# Nanobody variants against a bacterial BFN domain-containing protein

Target, a bacterial BFN domain-containing protein: MVKRVIEVKVLGFARDKERDAPILLLEEEGEARRVLPIWIGEYEADAIIRGLNNLPYPRPLTHELIVSIIKGLGFELMKVEVTKLVNGTYYANIVLRKDNTIYEIDSRPSDAIALASIVKAPIYVSEDVMESSSIKIDIEENREMDVRKYLRNVNPEDFGETEL

Starting nanobody, numbered sequentially along the chain: EVQLVESGGGLVQPGGSLTLSCAASGSNFNYYDFAWYRQAPGKKRELVAGINVIYRTNYMDSVKGRFTISRDNAKNSVYLQMNSLRAEDTAVYYCAARDWFDWDDPDYWGQGTLVTVSS

This is the structural model for those sequences.
């Protein structure tokens, strides 16, 4: 059975000061514009920023090295998908293609999204995850700031995280 | 820590255009969110436009379609292009920065640059 997936873009980041952890904010494309927060590691957040901004680096860092290995072996990174939330942990797939064959590689969402950011591949979230874990408030003019204000008062256990 | 210096303010006629610049010095420009605020005499400072570490932007309603915020990480600079200026846009404009890891309002502020829109 093929589950529905929703394309998302990185909206920005917030910070959980109690856990001292970044929160990745994924915004749904289209009319609904739901926002999915995912608690991630600082190094993975940094990799996402480097990828999205094409920041230079003198030596390949880990996420950039992984991309180089994928490309060097003749694979194309097609997309990444956040597939499920189990016991507070999000799961993701990195979808690769070589010679018309599709390969799905298990990954933390933070790593998958970092790789997608470097190669500019689309990011998807399953409808089940979006429905269960997206932010449940109206977000208006200053979306990132409104989301940050909302997140100051939430129980992190109502949301998931990438296992650190 | 970052230091911010605005420039480009001045006197302009209604309907005119100005470009404000904000030169940032210090470390880690790529890891700051930036914003332009303005304050008219006797009024509270208000957020005009913002741009985050991944170039996503936001604007107050009264400037949408007229103002454009941008950043150039290679030049450590933030810009505010202001078109179709109106008398109510007269204010001191401030460049502000916040570490993207922080929940609080901007920690760093420039000294401001005056924009006067007058016949």
């Amino acid at each position: 059975m093929v589950k529905r997936v929703i394309e998302v873009k990185v909206l920005g980041f917030a910070r959980d000061k109690e856990r001292d952890a970044p929160i990745l904010l994924l915004e749904e494309e289209g009319e609904a514009r739901r926002v999915l927060p995912i608690w991630i590691g600082e190094y993975e957040a940094d990799a996402i920023i480097r990828g999205l901004n094409n920041l230079p680096y003198p030596r390949p860092l880990t996420h950039e090295l992984i991309v180089s290995i994928i490309k060097g072996l003749g694979f194309e990174l097609m997309k990444v998908e956040v597939t499920k939330l189990v016991n507070g942990t999000y799961y993701a797939n990195i979808v690769l293609r070589k010679d018309n064959t599709i390969y799905e590689i298990d990954s933390r969402p933070s790593d998958a999204i970092a790789l997608a950011s470097i190669v500019k591949a689309p990011i998807y979230v399953s409808e089940d995850v979006m429905e269960s874990s997206s932010i449940k408030i109206d977000i208006e003019e200053n979306r990132e700031m409104d989301v940050r204000k909302y997140l100051r008062n939430v129980n992190p256990e109502d949301f998931g995280e990438t296992e650190l | 820590e970052v230091q911010l210096v605005e420039s480009g303010g001045g006197l302009v006629q209604p309907g005119g255009s100005l470009t404000l610049s904000c030169a940032a010095s210090g470390s880690n420009f790529n890891y700051y969110d930036f914003a332009w605020y303005r304050q008219a005499p006797g009024k509270k400072r208000e957020l005009v436009a913002g741009i985050n570490v991944i170039y996503r932007t936001n604007y107050m309603d009264s400037v949408k379609g007229r103002f454009t915020i941008s950043r150039d990480n290679a030049k450590n600079s933030v810009y505010l292009q202001m078109n179709s200026l109106r008398a109510e846009d007269t204010a001191v404009y401030y460049c502000a920065a916040r570490d993207w890891f922080d929940w609080d309002d901007p920690d760093y502020w420039g000294q401001g640059t005056l924009v006067t829109v007058s016949s």

All structures and binding effects described here were predicted by computation, and none was measured.

## CDR contacts around target V10, I49 and R148

With I54A+W100I applied to the starting nanobody, predicted binding was stronger. In CDR2, A54 kept its contact with target V10 but no longer reached L52. In CDR3, W100 had covered target F13, A45 and I49, whereas I100 met only I49. Binder F101 took over F13 and A45, suggesting that a smaller neighbor made room for its ring, although neither swap was tested alone. Both were carried forward.

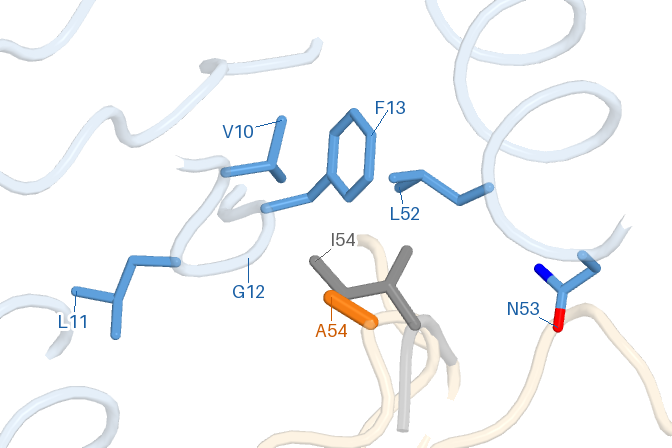
The I54A swap near target V10, L52 and N53, with the old side chain in gray, the new one in orange and target residues in blue. Only one of the repeated predictions is pictured each time, with dashes for its possible hydrogen bonds; some don't hold up in repeat predictions, and the text doesn't count them.

I100Y left predicted binding about level with the best design so far. Tyrosine reached target F13, A45 and I49, as tryptophan had, but binder F101 lost A45 and binder Y31 lost its hydrogen bond to target D46. The larger ring appeared to redistribute contacts without a net benefit, and I100 stayed.

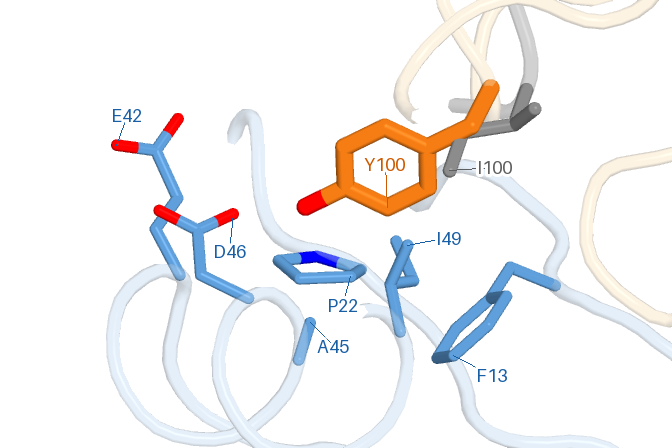
The I100Y swap among target F13, A45 and I49.

R98K was computed to be roughly neutral. Arginine at this CDR3 position had rested against target R148 despite their shared charge. Lysine gave up that packing but remained nearby, so the electrostatics were probably little altered. R98 was retained.

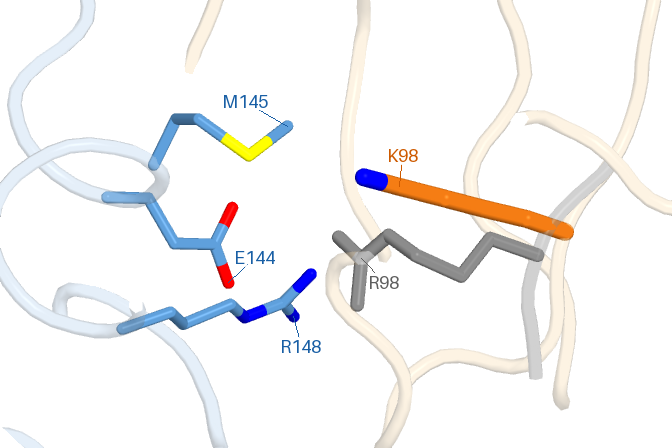
The R98K swap beside target E144, M145 and R148.

R56L+R98Q was predicted to destabilize the complex greatly and was dropped. In CDR2, R56 had hydrogen-bonded to the backbone of target V10, lain against L11 and formed a salt bridge with E27. Leucine can supply neither polar interaction, and glutamine removed a second positive charge. The binder could not be placed reliably, so its new contacts were unknown.

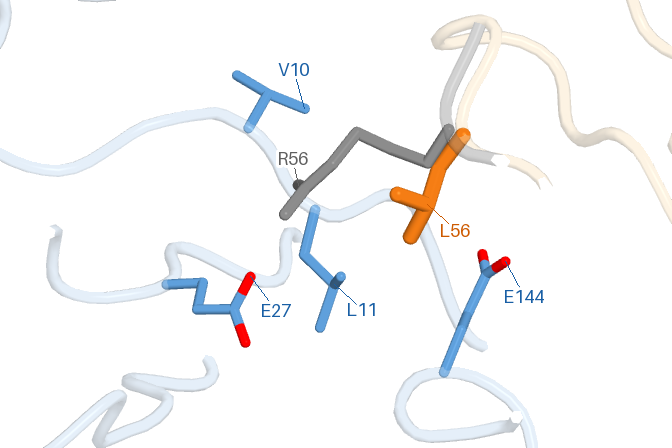
The R56L swap with target V10, L11 and E27.

Y31I+R98M made the modelled interaction weaker, and neither swap was kept. In CDR1, Y31 had packed against target helix residues D46 and I49 and hydrogen-bonded to D46. Isoleucine, with no ring or hydroxyl, only grazed D46, while M98 found no lasting partner on the target. Either loss could have contributed.

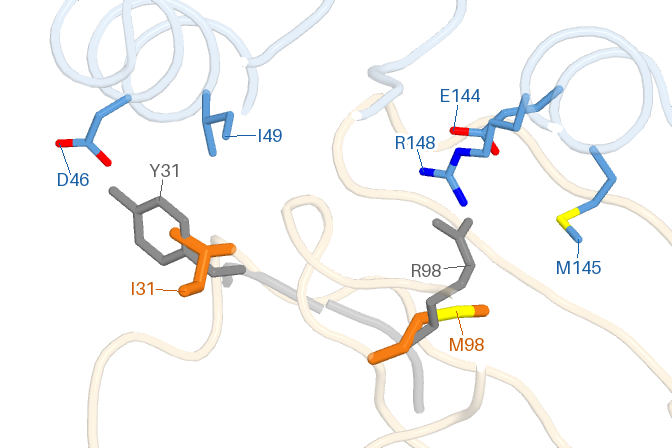
The Y31I+R98M swaps with target D46, I49, E144 and R148.

## CDR1 and CDR2 along the target's loops and L11 strand

N30Y+N58H was predicted to stabilize the complex, and this became the best design so far. In CDR1, Y30 lay against target loop residue L55, as asparagine had. In CDR2, H58 preserved the packing against target N142 and added a hydrogen bond to it. That bond was a plausible source of the gain, though the paired swaps could not establish this.

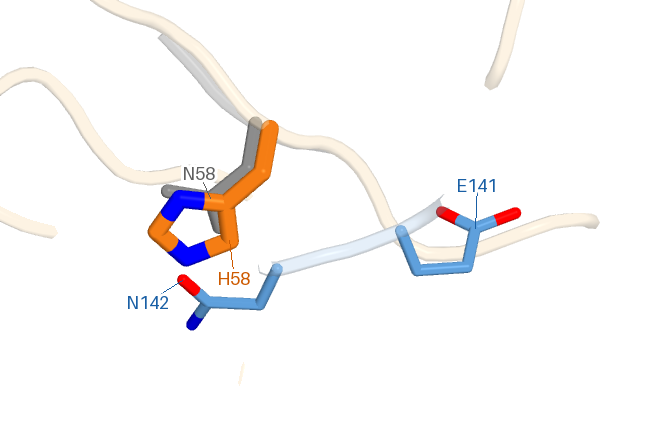
The N58H swap next to target E141 and N142.

After Y30G, the modelled interaction was about as strong as before. Glycine gave up the contact with target L55, but its backbone hydrogen-bonded to target N53, and binder Y31 picked up L55. This compensation suggested that position 30 did not need a large side chain. Y30 remained in place.

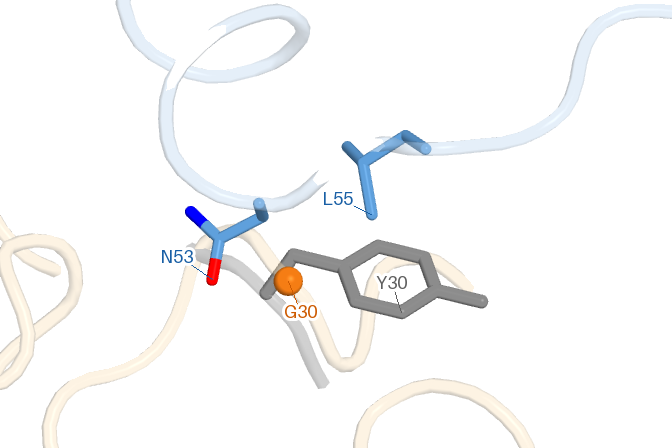
The Y30G swap beside target N53 and L55.

With V53Q+R56E, predicted binding was much weaker, and the pair was discarded. Binder V53 had made a nonpolar contact with target F13, for which glutamine is less suited. Glutamate put a negative charge where binder R56 had paired with the acidic target residue E27. Repulsion was a reasonable inference, but no dependable model of the complex emerged to confirm it.

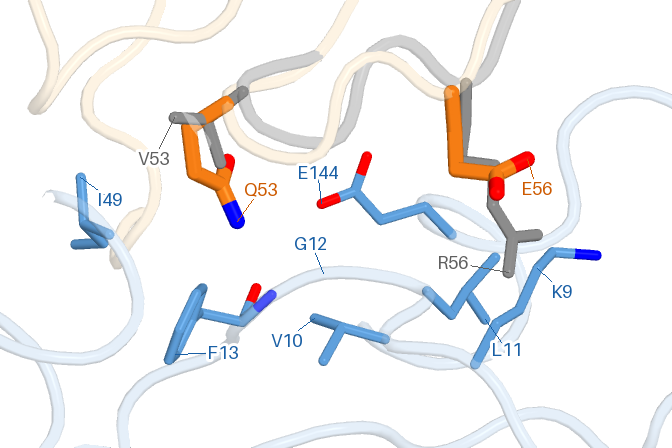
The V53Q+R56E swaps with target V10, L11, F13 and I49.

N52T+D104G was computed to be unfavorable and was not carried forward. In CDR2, T52 kept the hydrogen bond to the backbone of target L11 but lost asparagine's hydrogen bond and packing with E144. In CDR3, glycine removed the salt bridge from D104 to target R152 and only brushed M145. New salt bridges from binder R56 to target E29 and from binder R98 to target E144 apparently did not compensate.

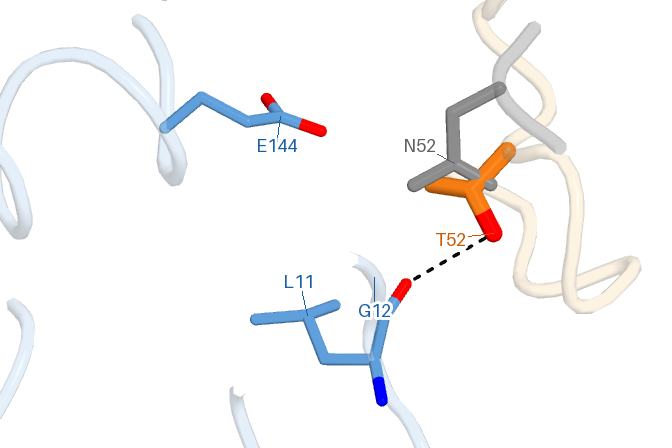
The N52T swap near target L11, G12 and E144.

Under A54V+R98L, the modelled interface deteriorated, so both swaps were set aside. Binder A54 had sat against target V10, whereas the bulkier valine made only glancing contact with V10, L11, G12 and L52. Binder L98, like methionine before it, had no steady partner. Lysine's tolerance at 98 hinted that positive charge mattered there, but every uncharged replacement came with a second swap.

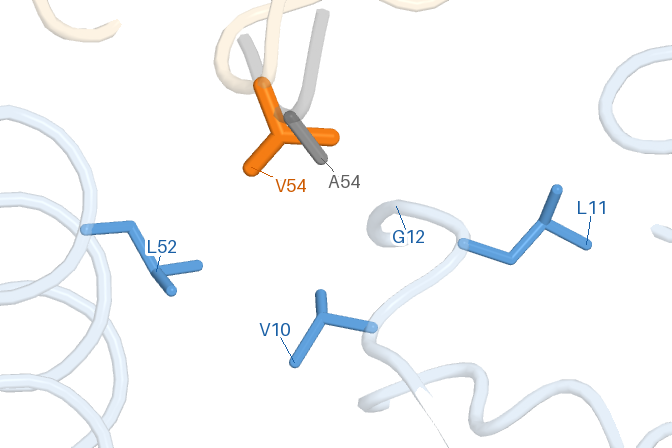
The A54V swap among target V10, L11, G12 and L52.

N52R+R56L gave weaker predicted binding and was not adopted. Binder R52 formed a salt bridge with target E144 but lost the hydrogen bond to the L11 backbone. Binder L56 still lay against target L11, without arginine's bonds to V10 and E27. The salt bridge between binder D33 and target R148 also disappeared. The new charge pair seemed a poor exchange for this polar network.

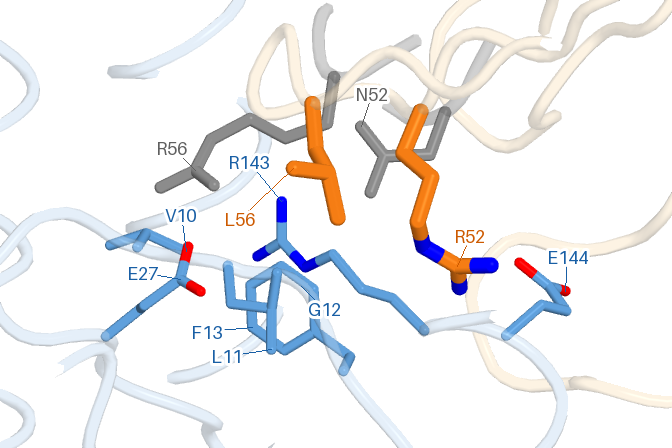
The N52R+R56L swaps with target V10, L11, E27 and E144.

## CDR1 at target L55 and CDR3 between target R15 and R152

Y30G+Y31F made little difference to predicted binding. Binder G30 only skimmed the target, while F31 packed against target D46, I49, R50 and L55. Binder Y31 had no hydrogen bond to D46 in the best design so far, which may explain why its hydroxyl was dispensable. Together with the isoleucine design, this pointed to the ring as the useful feature. Both tyrosines stayed.

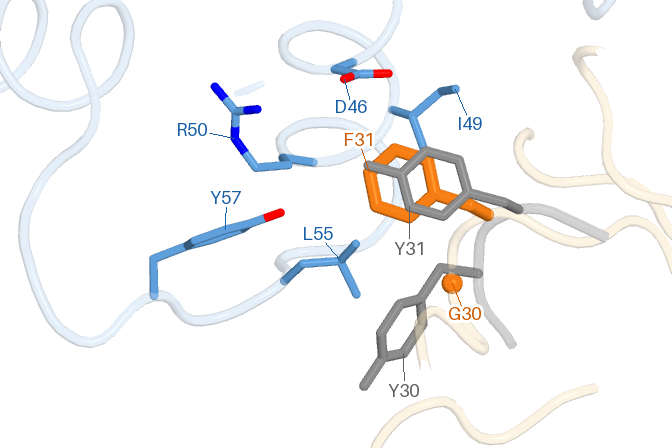
The Y30G+Y31F swaps near target D46, I49, R50 and L55.

Y30T+D104A was predicted to destabilize the complex and was dropped. Threonine preserved the contact with target L55, but A104 lost the salt bridge to target R152 and held no other steady contact. Because position 30 had tolerated even glycine, and the design containing D104G had also fared worse, loss of the aspartate was the likelier cause.

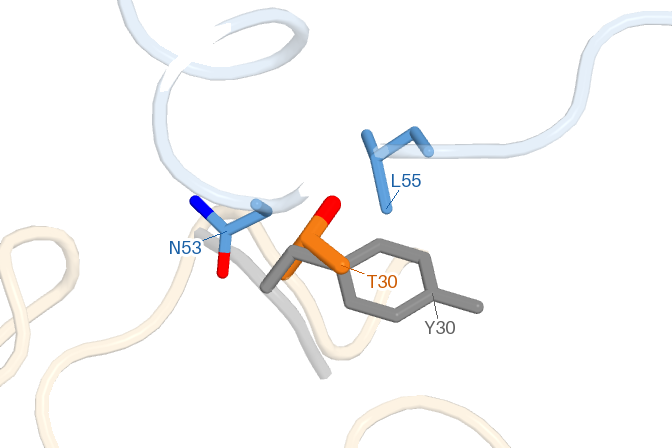
The Y30T swap beside target N53 and L55.

F101R was computed to be neither favorable nor unfavorable. In CDR3, F101 had packed against target F13, R15, P22, A45 and I49, and arginine retained only the backbone hydrogen bond to R15. A new salt bridge from binder D105 to target R152 may have helped, but the contacts did not fully explain why losing so much packing cost so little. F101 was kept.

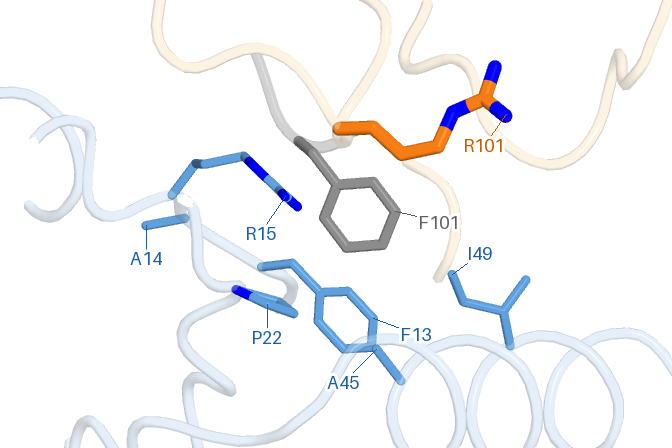
The F101R swap among target F13, R15, P22, A45 and I49.

With W103S, the modelled interface improved, and the swap was adopted. This CDR3 tryptophan had spanned target residues including A14, R15, K17, R148 and R152, whereas serine made only faint contact with R15. Meanwhile, binder R98 gained a hydrogen bond to the backbone of target F13 and a salt bridge with E144, and binder Y55 settled against target N53. Some other contacts were lost, but removing the bulky ring may have allowed the loop to seat more favorably.

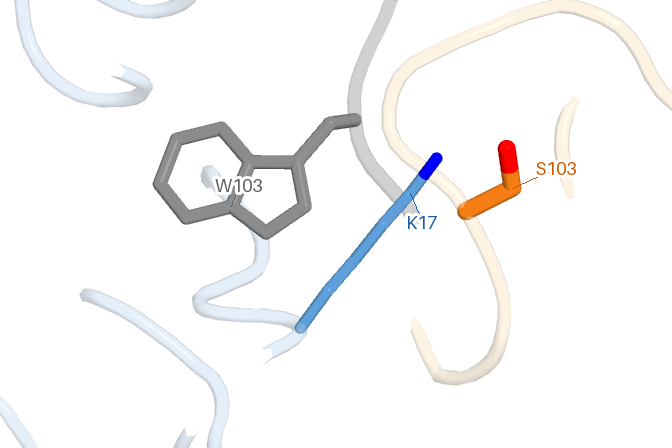
The W103S swap near target K17, with the previous binder superimposed on the new pose.

## The interface as a whole

The best design overall carried N30Y+I54A+N58H+W100I+W103S: EVQLVESGGGLVQPGGSLTLSCAASGSNFYYYDFAWYRQAPGKKRELVAGINVAYRTHYMDSVKGRFTISRDNAKNSVYLQMNSLRAEDTAVYYCAARDIFDSDDPDYWGQGTLVTVSS

Its predicted binding was much stronger than that of the starting nanobody, and its interface was modelled with moderate confidence.

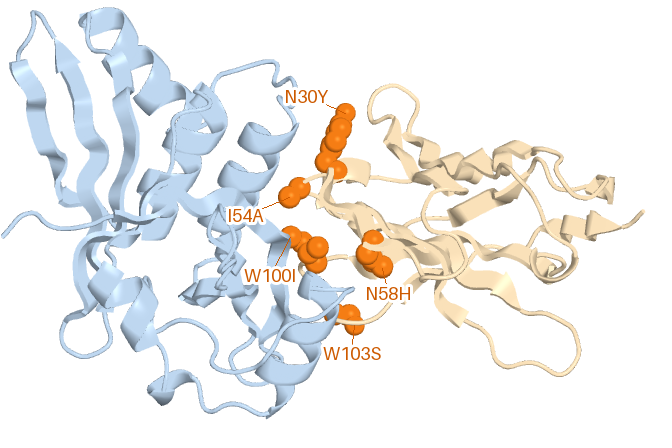
The whole final complex, with the target in pale blue, the binder in pale orange and side chains that differ from the start as orange spheres.

In CDR2, the predictions favored polar side chains able to bond with the target's exposed backbone and nearby polar groups. Binder N52 linked target L11 and E144, binder R56 linked target V10 and E27, and binder H58 bonded to target N142. Around target I49, they favored an aromatic ring at binder position 31, alongside nonpolar V53 and either isoleucine or tyrosine at 100, with a small residue at 54.

In CDR3, they favored a positive residue at 98 near target E144, serine over tryptophan at 103, and aspartate at 104 facing target R152. Binder positions 30 and 101 were more permissive, and extensive contact alone was a poor guide to a side chain's predicted value.

The swaps to avoid, with the caveat that each was tested only in a pair, were those that replaced binder N52 or R56, removed the charge at 98 or 104, or took the ring from 31. The largest predicted losses came in designs that lacked R56.